A nanobody on an archaeal zinc finger protein, one replacement at a time

The target is a zinc finger-containing protein from Archaea, and the sequence shown may be only one domain of it. Zinc fingers are small folds usually held together by a bound zinc ion.

Target sequence: MNITTNANCPVCSAQMQFSWETQDIPYFGEAMLIAGVCECGFRHSDTILLTQKEPVRNTLAVQTIEDLNARVIRSSSGTIRVPELGVDVEPGYASDSYVSNVEGVLDRIEEIVCFATSQARAADNQDGARRGEEILESIALARKGEFPITLIIEDPLGNSAIASEKVKVSPLTDEDMARLQTGIMLLEV

The site combines several kinds of surface. Pro10, Val11 and Cys12 lie in a loop, Gly41, Phe42 and Arg43 in a strand, and Tyr93, Ala94 and Asp96 in another loop. Beside them runs a helix carrying Ile112, Phe115 and Gln119. Much of this surface is greasy or aromatic, with charges scattered around it.

The binder is a nanobody, a single antibody domain that reaches its target mainly through three loops, CDR1, CDR2 and CDR3. Its residues are numbered straight along the chain, not by an antibody scheme.

Starting design: QVQLQESGGGLVQAGGSLRLSCAASGRIFINLVEGWFRQAPGKEREFVAAITAYRGYIKYVDSVKGRFTISRDNSKNTVYLEMNSLKPEDTAVYYCGAFGWNGNPIGPIENYDYWGQGTQVTVSS

A model of the two together, with the target as the first chain:
Amino acid sequence: MNITTNANCPVCSAQMQFSWETQDIPYFGEAMLIAGVCECGFRHSDTILLTQKEPVRNTLAVQTIEDLNARVIRSSSGTIRVPELGVDVEPGYASDSYVSNVEGVLDRIEEIVCFATSQARAADNQDGARRGEEILESIALARKGEFPITLIIEDPLGNSAIASEKVKVSPLTDEDMARLQTGIMLLEV
Amino acid sequence: QVQLQESGGGLVQAGGSLRLSCAASGRIFINLVEGWFRQAPGKEREFVAAITAYRGYIKYVDSVKGRFTISRDNSKNTVYLEMNSLKPEDTAVYYCGAFGWNGNPIGPIENYDYWGQGTQVTVSS
């Protein structure tokens, strides 16, 4: 299915077009992929899992290099947590939707941590900068399979998942749902 | 929680150039939007340009496109406005504003929560 919708760009206010395409994604089944690019350069994407309807938490112990290849869908409403790094990535315009793998998730966490580390240095926050550098070193070790991490994705709309035989999927409680953010919902505009 | 300090204003002849700086301090967010507004005597404060901290998305008001350039140096938490081909109608107090981007458009003044004190730009004919 291929549908086109319109919305106002949050950067330039021009009307921008969004495409909606259904795809059968290996390991995840049927999904709706949403993408838009404004003439001003702003871009936005999202993913809706059509076969998963429940709000769930996906948890994966990432212990080996093979675990880095586990497929991941992170929708715009998914919160990413990596406790060993002390990192939470919440929904927002700075946090894109993507179809990738664990290593790709680490790439995006690295980008955010690099930005935060740069800001800490600019603010003469030496403790914050040192903490950011330690996280970046730990990410580098995790890419080599030398630093075990736990990847957690919590999605109150049920549009995020990790595909692995090792993944643990558990329901989100009402208490969990009250704490989680959902980001921007283009369908409800 | 975000403090903004403008600098770089002054007197310049028409056709000249100035570079404004807006240094941010305090709690800086990855989703921060920073913008320049200006207020000419007897007029309302109007949008000039804005840039997002992450991904560097940019918006200009039409009257400055091609003459003004906004940029951000993340290593210094500083936003610059390079103003070229200045005209007398560019004379105004220029204010730096900021807010945490929550999906609202980056041009409307009512979305900005933090403000600097302003810097005077005067363009003589």
């Amino acid at each position: 299915m291929n549908i086109t919708t319109n919305a106002n760009c949050p950067v330039c206010s021009a009307q921008m077009q969004f495409s909606w395409e259904t795809q059968d994604i290996p390991y995840f089944g049927e999904a709706m992929l949403i993408a838009g690019v404004c003439e001003c350069g702003f871009r936005h994407s999202d993913t809706i899992l059509l076969t998963q309807k429940e709000p769930v938490r996906n948890t994966l112990a990432v212990q080996t290099i093979e675990d880095l290849n586990a497929r991941v869908i992170r929708s715009s409403s998914g919160t990413i947590r990596v406790p060993e790094l002390g990192v939470d990535v919440e929904p927002g315009y700075a946090s894109d939707s993507y179809v990738s793998n664990v290593e790709g998730v680490l790439d995006r966490i690295e980008e955010i941590v690099c930005f935060a580390t740069s800001q800490a240095r600019a603010a003469d926050n030496q403790d914050g900068a040192r903490r950011g550098e330690e996280i970046l070193e730990s990410i580098a070790l995790a890419r080599k399979g030398e630093f075990p991490i736990t990847l957690i994705i919590e999605d109150p709309l049920g549009n995020s998942a990790i595909a692995s035989e090792k993944v643990k999927v558990s329901p989100l409680t009402d208490e969990d749902m009250a704490r989680l953010q959902t980001g921007i919902m283009l369908l409800e505009v | 929680q975000v403090q903004l300090q403008e600098s770089g204003g002054g007197l310049v002849q028409a056709g000249g150039s100035l570079r404004l700086s807006c240094a941010a301090s305090g709690r800086i967010f990855i989703n921060l939007v920073e913008g320049w507004f200006r207020q000419a005597p007897g007029k309302e404060r109007e949008f000039v340009a804005a840039i997002t901290a992450y991904r560097g998305y940019i918006k200009y008001v039409d009257s400055v496109k091609g003459r003004f350039t906004i940029s951000r140096d993340n290593s210094k938490n500083t936003v610059y406005l390079e103003m070229n081909s200045l005209k007398p109608e560019d004379t105004a107090v220029y204010y730096c504003g900021a807010f945490g981007w929550n999906g609202n458009p980056i041009g409307p003044i009512e979305n900005y929560d933090y403000w600097g004190q302003g810097t005077q730009v005067t363009v003589s004919s």

In this design the binder's Trp101 rests on the target's Pro10, Val11, Phe42 and Tyr93, Tyr57 covers Val11, Gly41 and Phe42, and Arg55 forms a salt bridge with Asp96. Every structure here, and every change in binding, is a computer prediction and not a laboratory result. The parent sequence is the best design so far, and each round tries one replacement on it.

1. Suppose we have budget only for variants that improve binding: does G103Y, in CDR3, qualify? It does; predicted binding goes up, and the replacement joins the parent sequence. Gly103 has no side chain and only grazes the target's Pro10, Tyr93 and Ile184. Tyr103 lies against Phe42, His44 and Tyr93 and hydrogen-bonds to His44. Elsewhere, the binder's Tyr54 and Asn74 gain contacts with Tyr93 and Gln119. A likely reason is that an aromatic ring with a hydroxyl gives this spot both greasy and polar contacts.

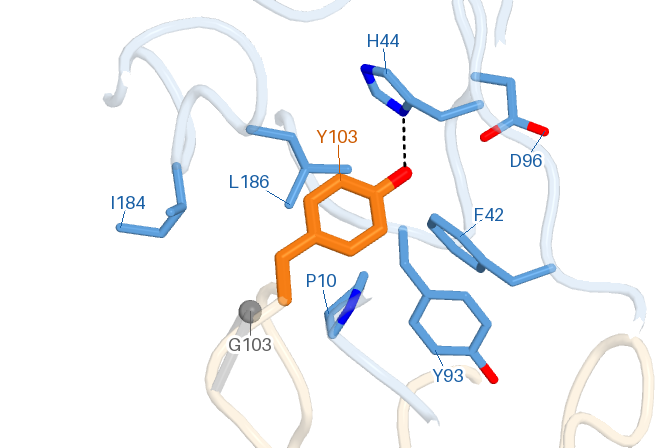
G103Y, with the old residue in gray, the new tyrosine in orange and target residues including Phe42, His44 and Tyr93 in blue. In every panel, a dashed line is a polar contact in that particular model; the description keeps to bonds found in a majority of the models.

2. How does Y103F, which takes only the hydroxyl off that new tyrosine, stack up against the parent sequence? Behind it, by prediction, so the tyrosine stays. Phe103 still finds greasy company in the target's Gly92, Tyr93 and Ile184, but the contacts with Phe42 and His44 are gone, including the hydrogen bond to His44. The binder's Ile30 and Asn77 also lose some packing. The missing hydroxyl probably accounts for part of the drop.

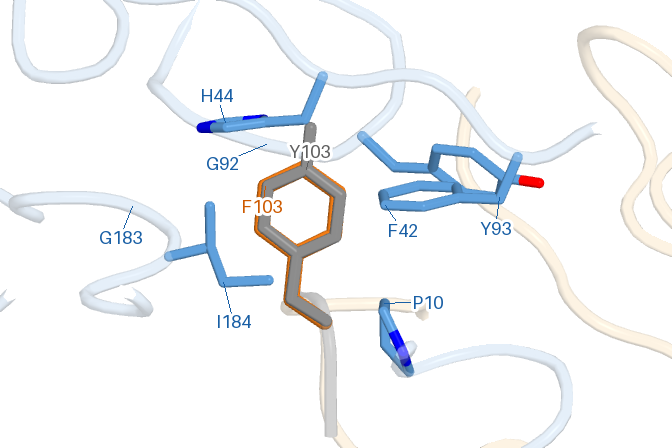
Y103F beside the target's Phe42, His44, Tyr93 and Ile184.

3. Would I106D, near the end of CDR3, be expected to raise or lower binding? Lower it, and by a large margin; the parent sequence is unchanged. Ile106 presses its side chain against the target's Val11. With Asp106 the model finds no dependable way to seat the binder, so there are no new contacts to read. The simplest inference is that a charged acid is a poor partner for a greasy valine.

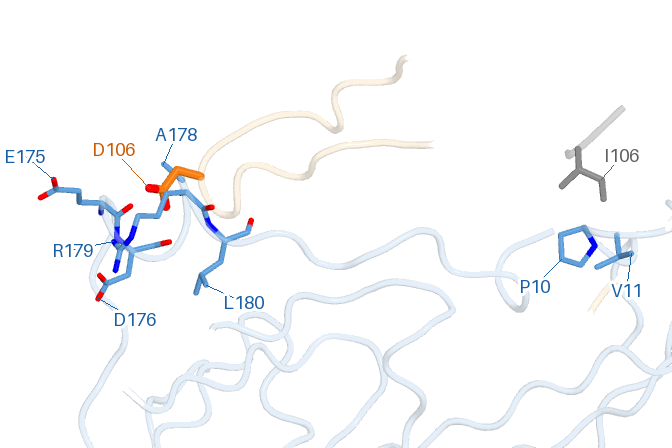
I106D, laid onto the earlier design's pose, near the target's Pro10 and Val11.

4. Does I58Y, in CDR2, leave the target bound more firmly than the parent sequence does? No, far less firmly, according to the prediction, and isoleucine is kept. This one is a puzzle, because Ile58 makes only slight contact with the target's Val11. The variant's placement is too uncertain to trust, and the old contacts don't explain so large a fall. Tyrosine's extra bulk may simply not fit here.

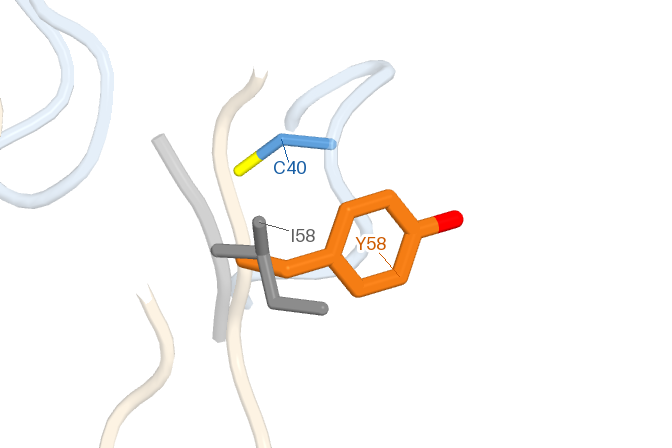
I58Y, with the target's Cys40 nearby.

5. Would Y54V, also in CDR2, earn a place in a budget reserved for improvements? It would not; predicted binding drops steeply, and the parent sequence stands. Tyr54 packs on the target's Tyr93 and Ala94, its side chain hydrogen-bonds to Glu111, and its backbone hydrogen-bonds to Tyr93. Once valine takes over, the modelled complex no longer settles into a reliable arrangement. Valine is smaller and has no hydroxyl, so it probably can't replace what the tyrosine side chain does.

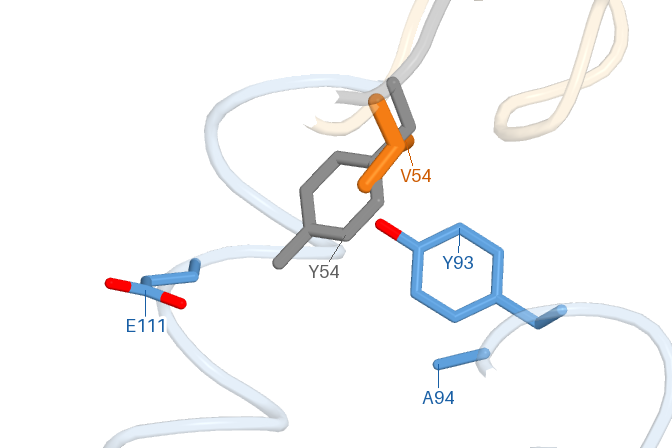
Y54V beside the target's Tyr93, Ala94 and Glu111.

6. How does Y57K compare with the parent sequence? Well behind it in predicted binding, so it is dropped. Tyr57 sits in the middle of CDR2 and spreads over the target's Val11, Gly41, Phe42 and Tyr93. With Lys57, no trustworthy pose emerges. A charged, flexible chain is likely a poor exchange for an aromatic ring on a surface this greasy.

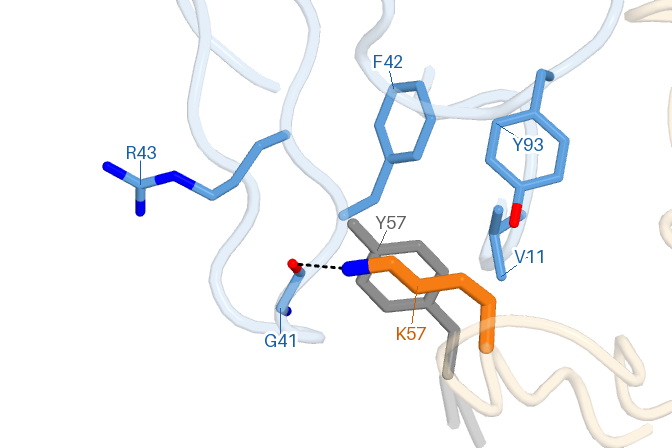
Y57K against the target's Val11, Gly41, Phe42 and Tyr93.

7. What if position 57 keeps an aromatic ring but a larger one: should Y57W raise or lower binding? Lower it, most likely, though less drastically than lysine does; tyrosine remains. Trp57 holds on to Val11, Gly41 and Phe42 and adds a hydrogen bond to the backbone of the target's Gly41, but it gives up Tyr93. Further off, Tyr103 loses its packing on His44 and Tyr93, and Asn74 loses its hydrogen bond to Gln119. Perhaps the bulkier side chain disturbs its surroundings more than its new bond repays.

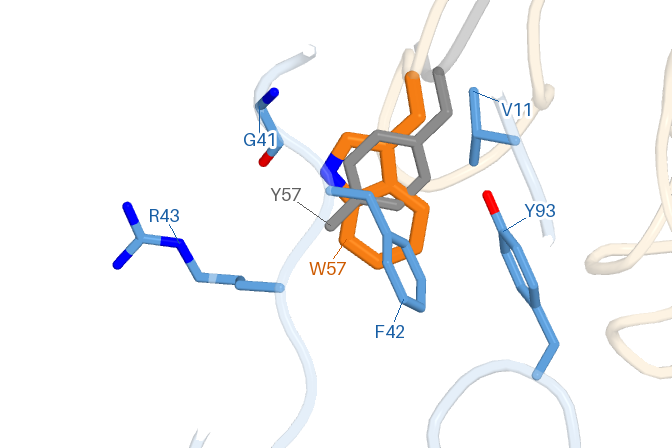
Y57W against the target's Val11, Gly41, Phe42 and Tyr93.

8. Is the target held more firmly with W101Y, at the heart of CDR3? No, much less firmly, the prediction says, and the tryptophan stays. Trp101 touches four target residues at once: Pro10, Val11, Phe42 and Tyr93. Tyr101 is aromatic too, yet the model can't place this variant with any assurance. The smaller ring probably covers too little of that patch.

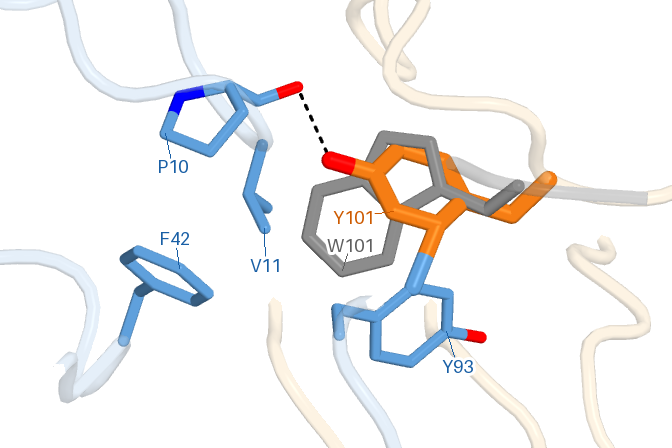
W101Y at the target's Pro10, Val11, Phe42 and Tyr93.

9. Back at position 103, would Y103R be worth paying for if only gains count? It would not; predicted binding falls sharply, and tyrosine is retained. Arg103 does find partners: its side chain hydrogen-bonds to the backbone of the target's Gly183, and its own backbone to Tyr93. But the packing on Phe42, His44 and Tyr93 disappears, as does the bond to His44, and the binder's Tyr54 loses its contacts with Tyr93. The new hydrogen bonds apparently don't make up for the lost aromatic packing.

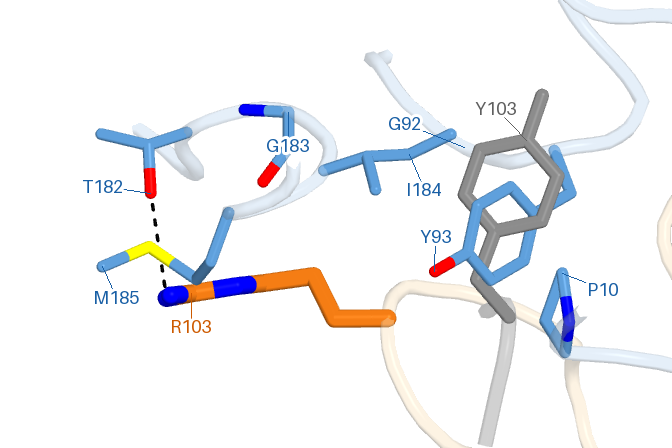
Y103R near the target's Tyr93, Gly183 and Ile184.

10. Where does N104D, one step along CDR3, stand against the parent sequence? Roughly level in predicted binding, so it isn't carried forward. Asn104 only brushes the target's Pro10, and Asp104 does the same. The two side chains are similar in size, and with so little contact the added negative charge has, it seems, little to act on.

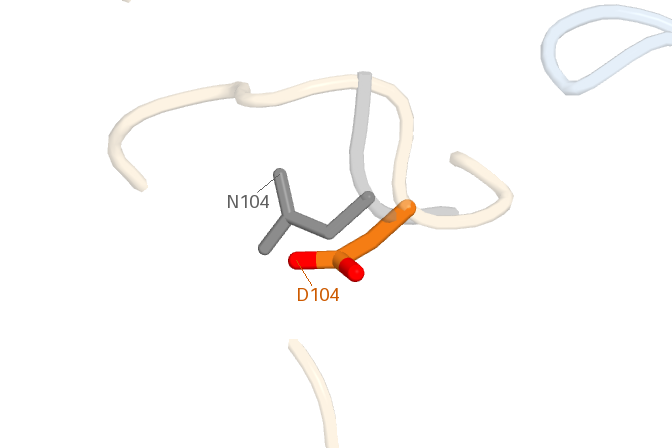
N104D, with no target residue close enough to be drawn.

11. Should N31L, in CDR1, push binding up or down? Down, and heavily, by prediction; asparagine keeps its place. Asn31 packs on the target's Tyr93, a contact one might expect leucine to manage as well. Instead the variant yields no pose worth reading. The known contacts don't account for the size of this loss, so it is best left unexplained.

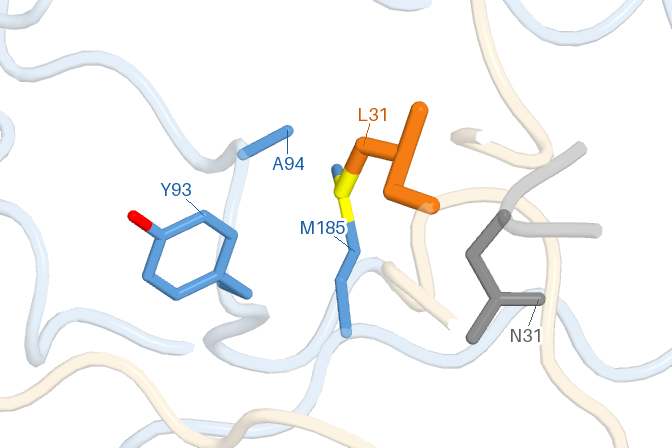
N31L near the target's Tyr93, Ala94 and Met185.

12. Does G100R, at the start of the CDR3 stretch we have been visiting, bind the target more firmly than the parent sequence? Yes, much more firmly, the prediction says, and it becomes part of the parent sequence. Gly100 has no steady contact with the target, while Arg100 forms a salt bridge with Glu90. Other contacts rearrange. The binder's Arg55 now packs on Arg43, the side chain of Tyr57 hydrogen-bonds to Arg43's backbone, and Asn102 pairs backbone to backbone with Tyr93. In exchange, Ile30 loses Ala94, and Tyr54 loses its hydrogen bonds to Tyr93 and Glu111. The opposite charges of Arg100 and Glu90 are the likeliest source of the gain.

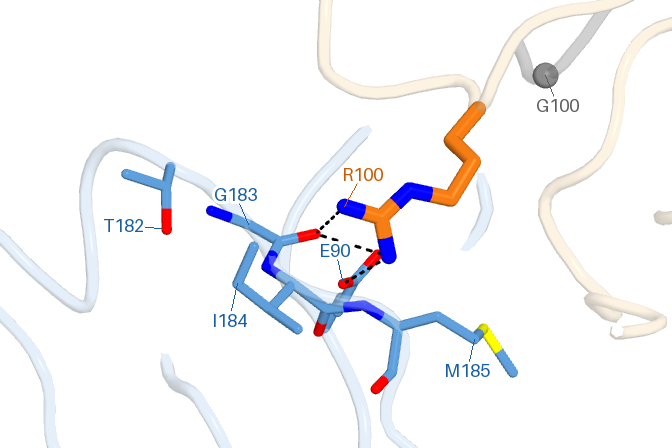
G100R beside the target's Glu90, Gly183 and Ile184.

13. With that arginine in place, does W101L qualify as an improvement? It doesn't; predicted binding falls a long way, and Trp101 survives again. Its contacts are still Pro10, Val11, Phe42 and Tyr93 on the target. Leucine is greasy but much smaller and not aromatic, and its complex can't be modelled with confidence. As with tyrosine here, too little surface is the probable fault.

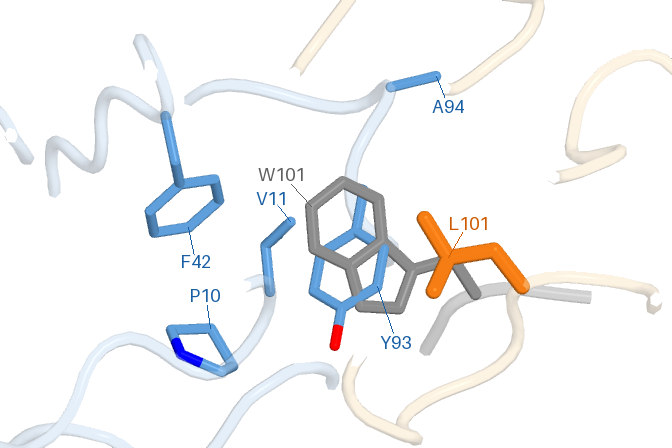
W101L at the target's Pro10, Val11, Phe42 and Tyr93.

14. How does R100K, which keeps the positive charge but changes its carrier, measure up to the parent sequence? About even in predicted binding, so arginine stays. Lys100 makes the same salt bridge with the target's Glu90, and the binder's Lys59 picks up a hydrogen bond to Val11's backbone. The shared positive charge is probably what matters.

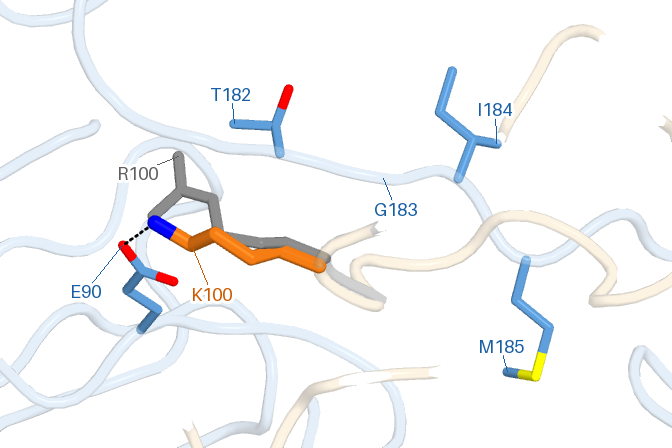
R100K beside the target's Glu90, Gly183 and Ile184.

15. Would N102D be expected to strengthen or weaken binding? Weaken it greatly, most likely, and it is rejected. Asn102 pairs backbone to backbone with the target's Tyr93. Asp102 loses that pairing and lies against Ile184, while the whole binder shifts. Tyr54 regains Glu111, but Arg55 and Tyr57 lose contacts with Arg43, and Tyr103 loses a hydrogen bond to Ser76's backbone. An acid resting on a greasy isoleucine looks like a poor match.

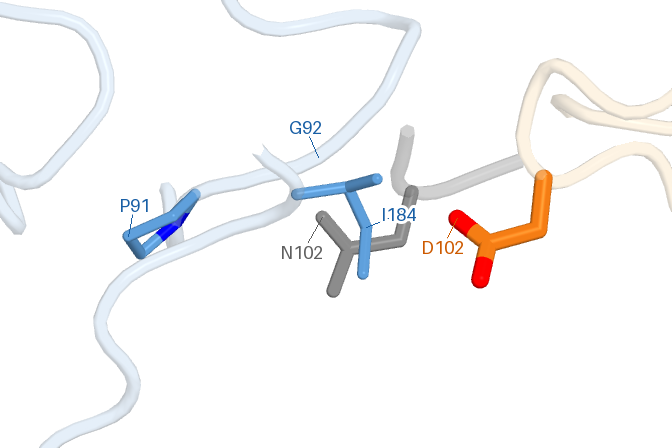
N102D near the target's Pro91, Gly92 and Ile184.

16. Is Y103L a firmer hold than the parent sequence offers? No, a far weaker one, by prediction, and tyrosine stays. In the current parent, Tyr103 packs on the target's Gly92 and Tyr93, and its side chain hydrogen-bonds to Ser76 and to the backbones of Ser76 and Ser77. Leu103 packs on Phe42, Tyr93 and Ile184 but makes none of those bonds. The binder shifts too, costing Arg55, Tyr57 and Lys59 contacts with Arg43 and Ser13. Leucine's lack of any polar group probably contributes.

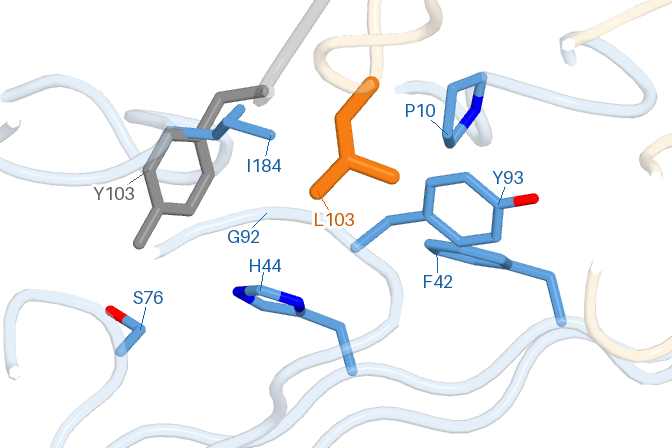
Y103L near the target's Phe42, Ser76, Tyr93 and Ile184.

17. And if only improvements are funded, does Y57V make the cut? It doesn't; binding is predicted to fall steeply, and the parent sequence keeps its tyrosine. Tyr57 now packs on the target's Val11, Gly41 and Phe42 while its side chain hydrogen-bonds to Arg43's backbone. Val57 leaves the model without a convincing pose. It is probably too small to cover the same surface, and it has no hydroxyl.

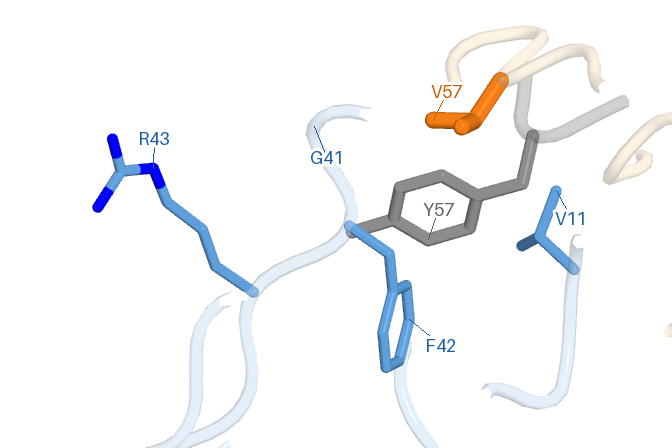
Y57V against the target's Val11, Gly41, Phe42 and Arg43.

The best design overall is therefore the starting one with two replacements, G103Y and G100R, and it is predicted to bind far better than the start.

Final design: QVQLQESGGGLVQAGGSLRLSCAASGRIFINLVEGWFRQAPGKEREFVAAITAYRGYIKYVDSVKGRFTISRDNSKNTVYLEMNSLKPEDTAVYYCGAFRWNYNPIGPIENYDYWGQGTQVTVSS

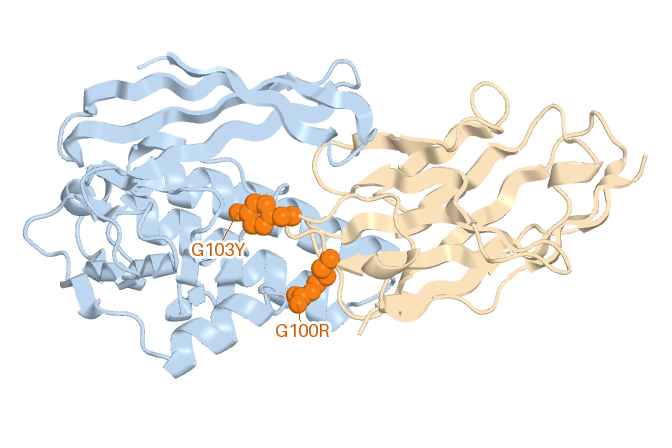
The whole final complex, with the target in pale blue, the binder in pale orange and the side chains that differ from the start as orange spheres.

What does this target want from a binder? The predictions favor a broad aromatic centre. Position 101 calls for tryptophan over Pro10, Val11, Phe42 and Tyr93, since neither tyrosine nor leucine holds up there. Position 57 wants tyrosine: tryptophan costs something, and lysine and valine cost a great deal.

Position 103 also favors tyrosine, whose ring and hydroxyl both seem useful; phenylalanine is worse, arginine and leucine much worse. Position 100 wants a positive charge facing Glu90, and arginine and lysine serve about equally.

Around these, the predictions favor keeping Tyr54 over valine, Ile106 over an acid beside Val11, and Asn102 over aspartate. They also favor Asn31 over leucine and Ile58 over tyrosine, though the contacts explain those two poorly. Position 104 tolerates either asparagine or aspartate. The things to avoid are charges on the greasy patch, small side chains where a wide ring is needed, and any assumption that a lightly touching residue is free to change.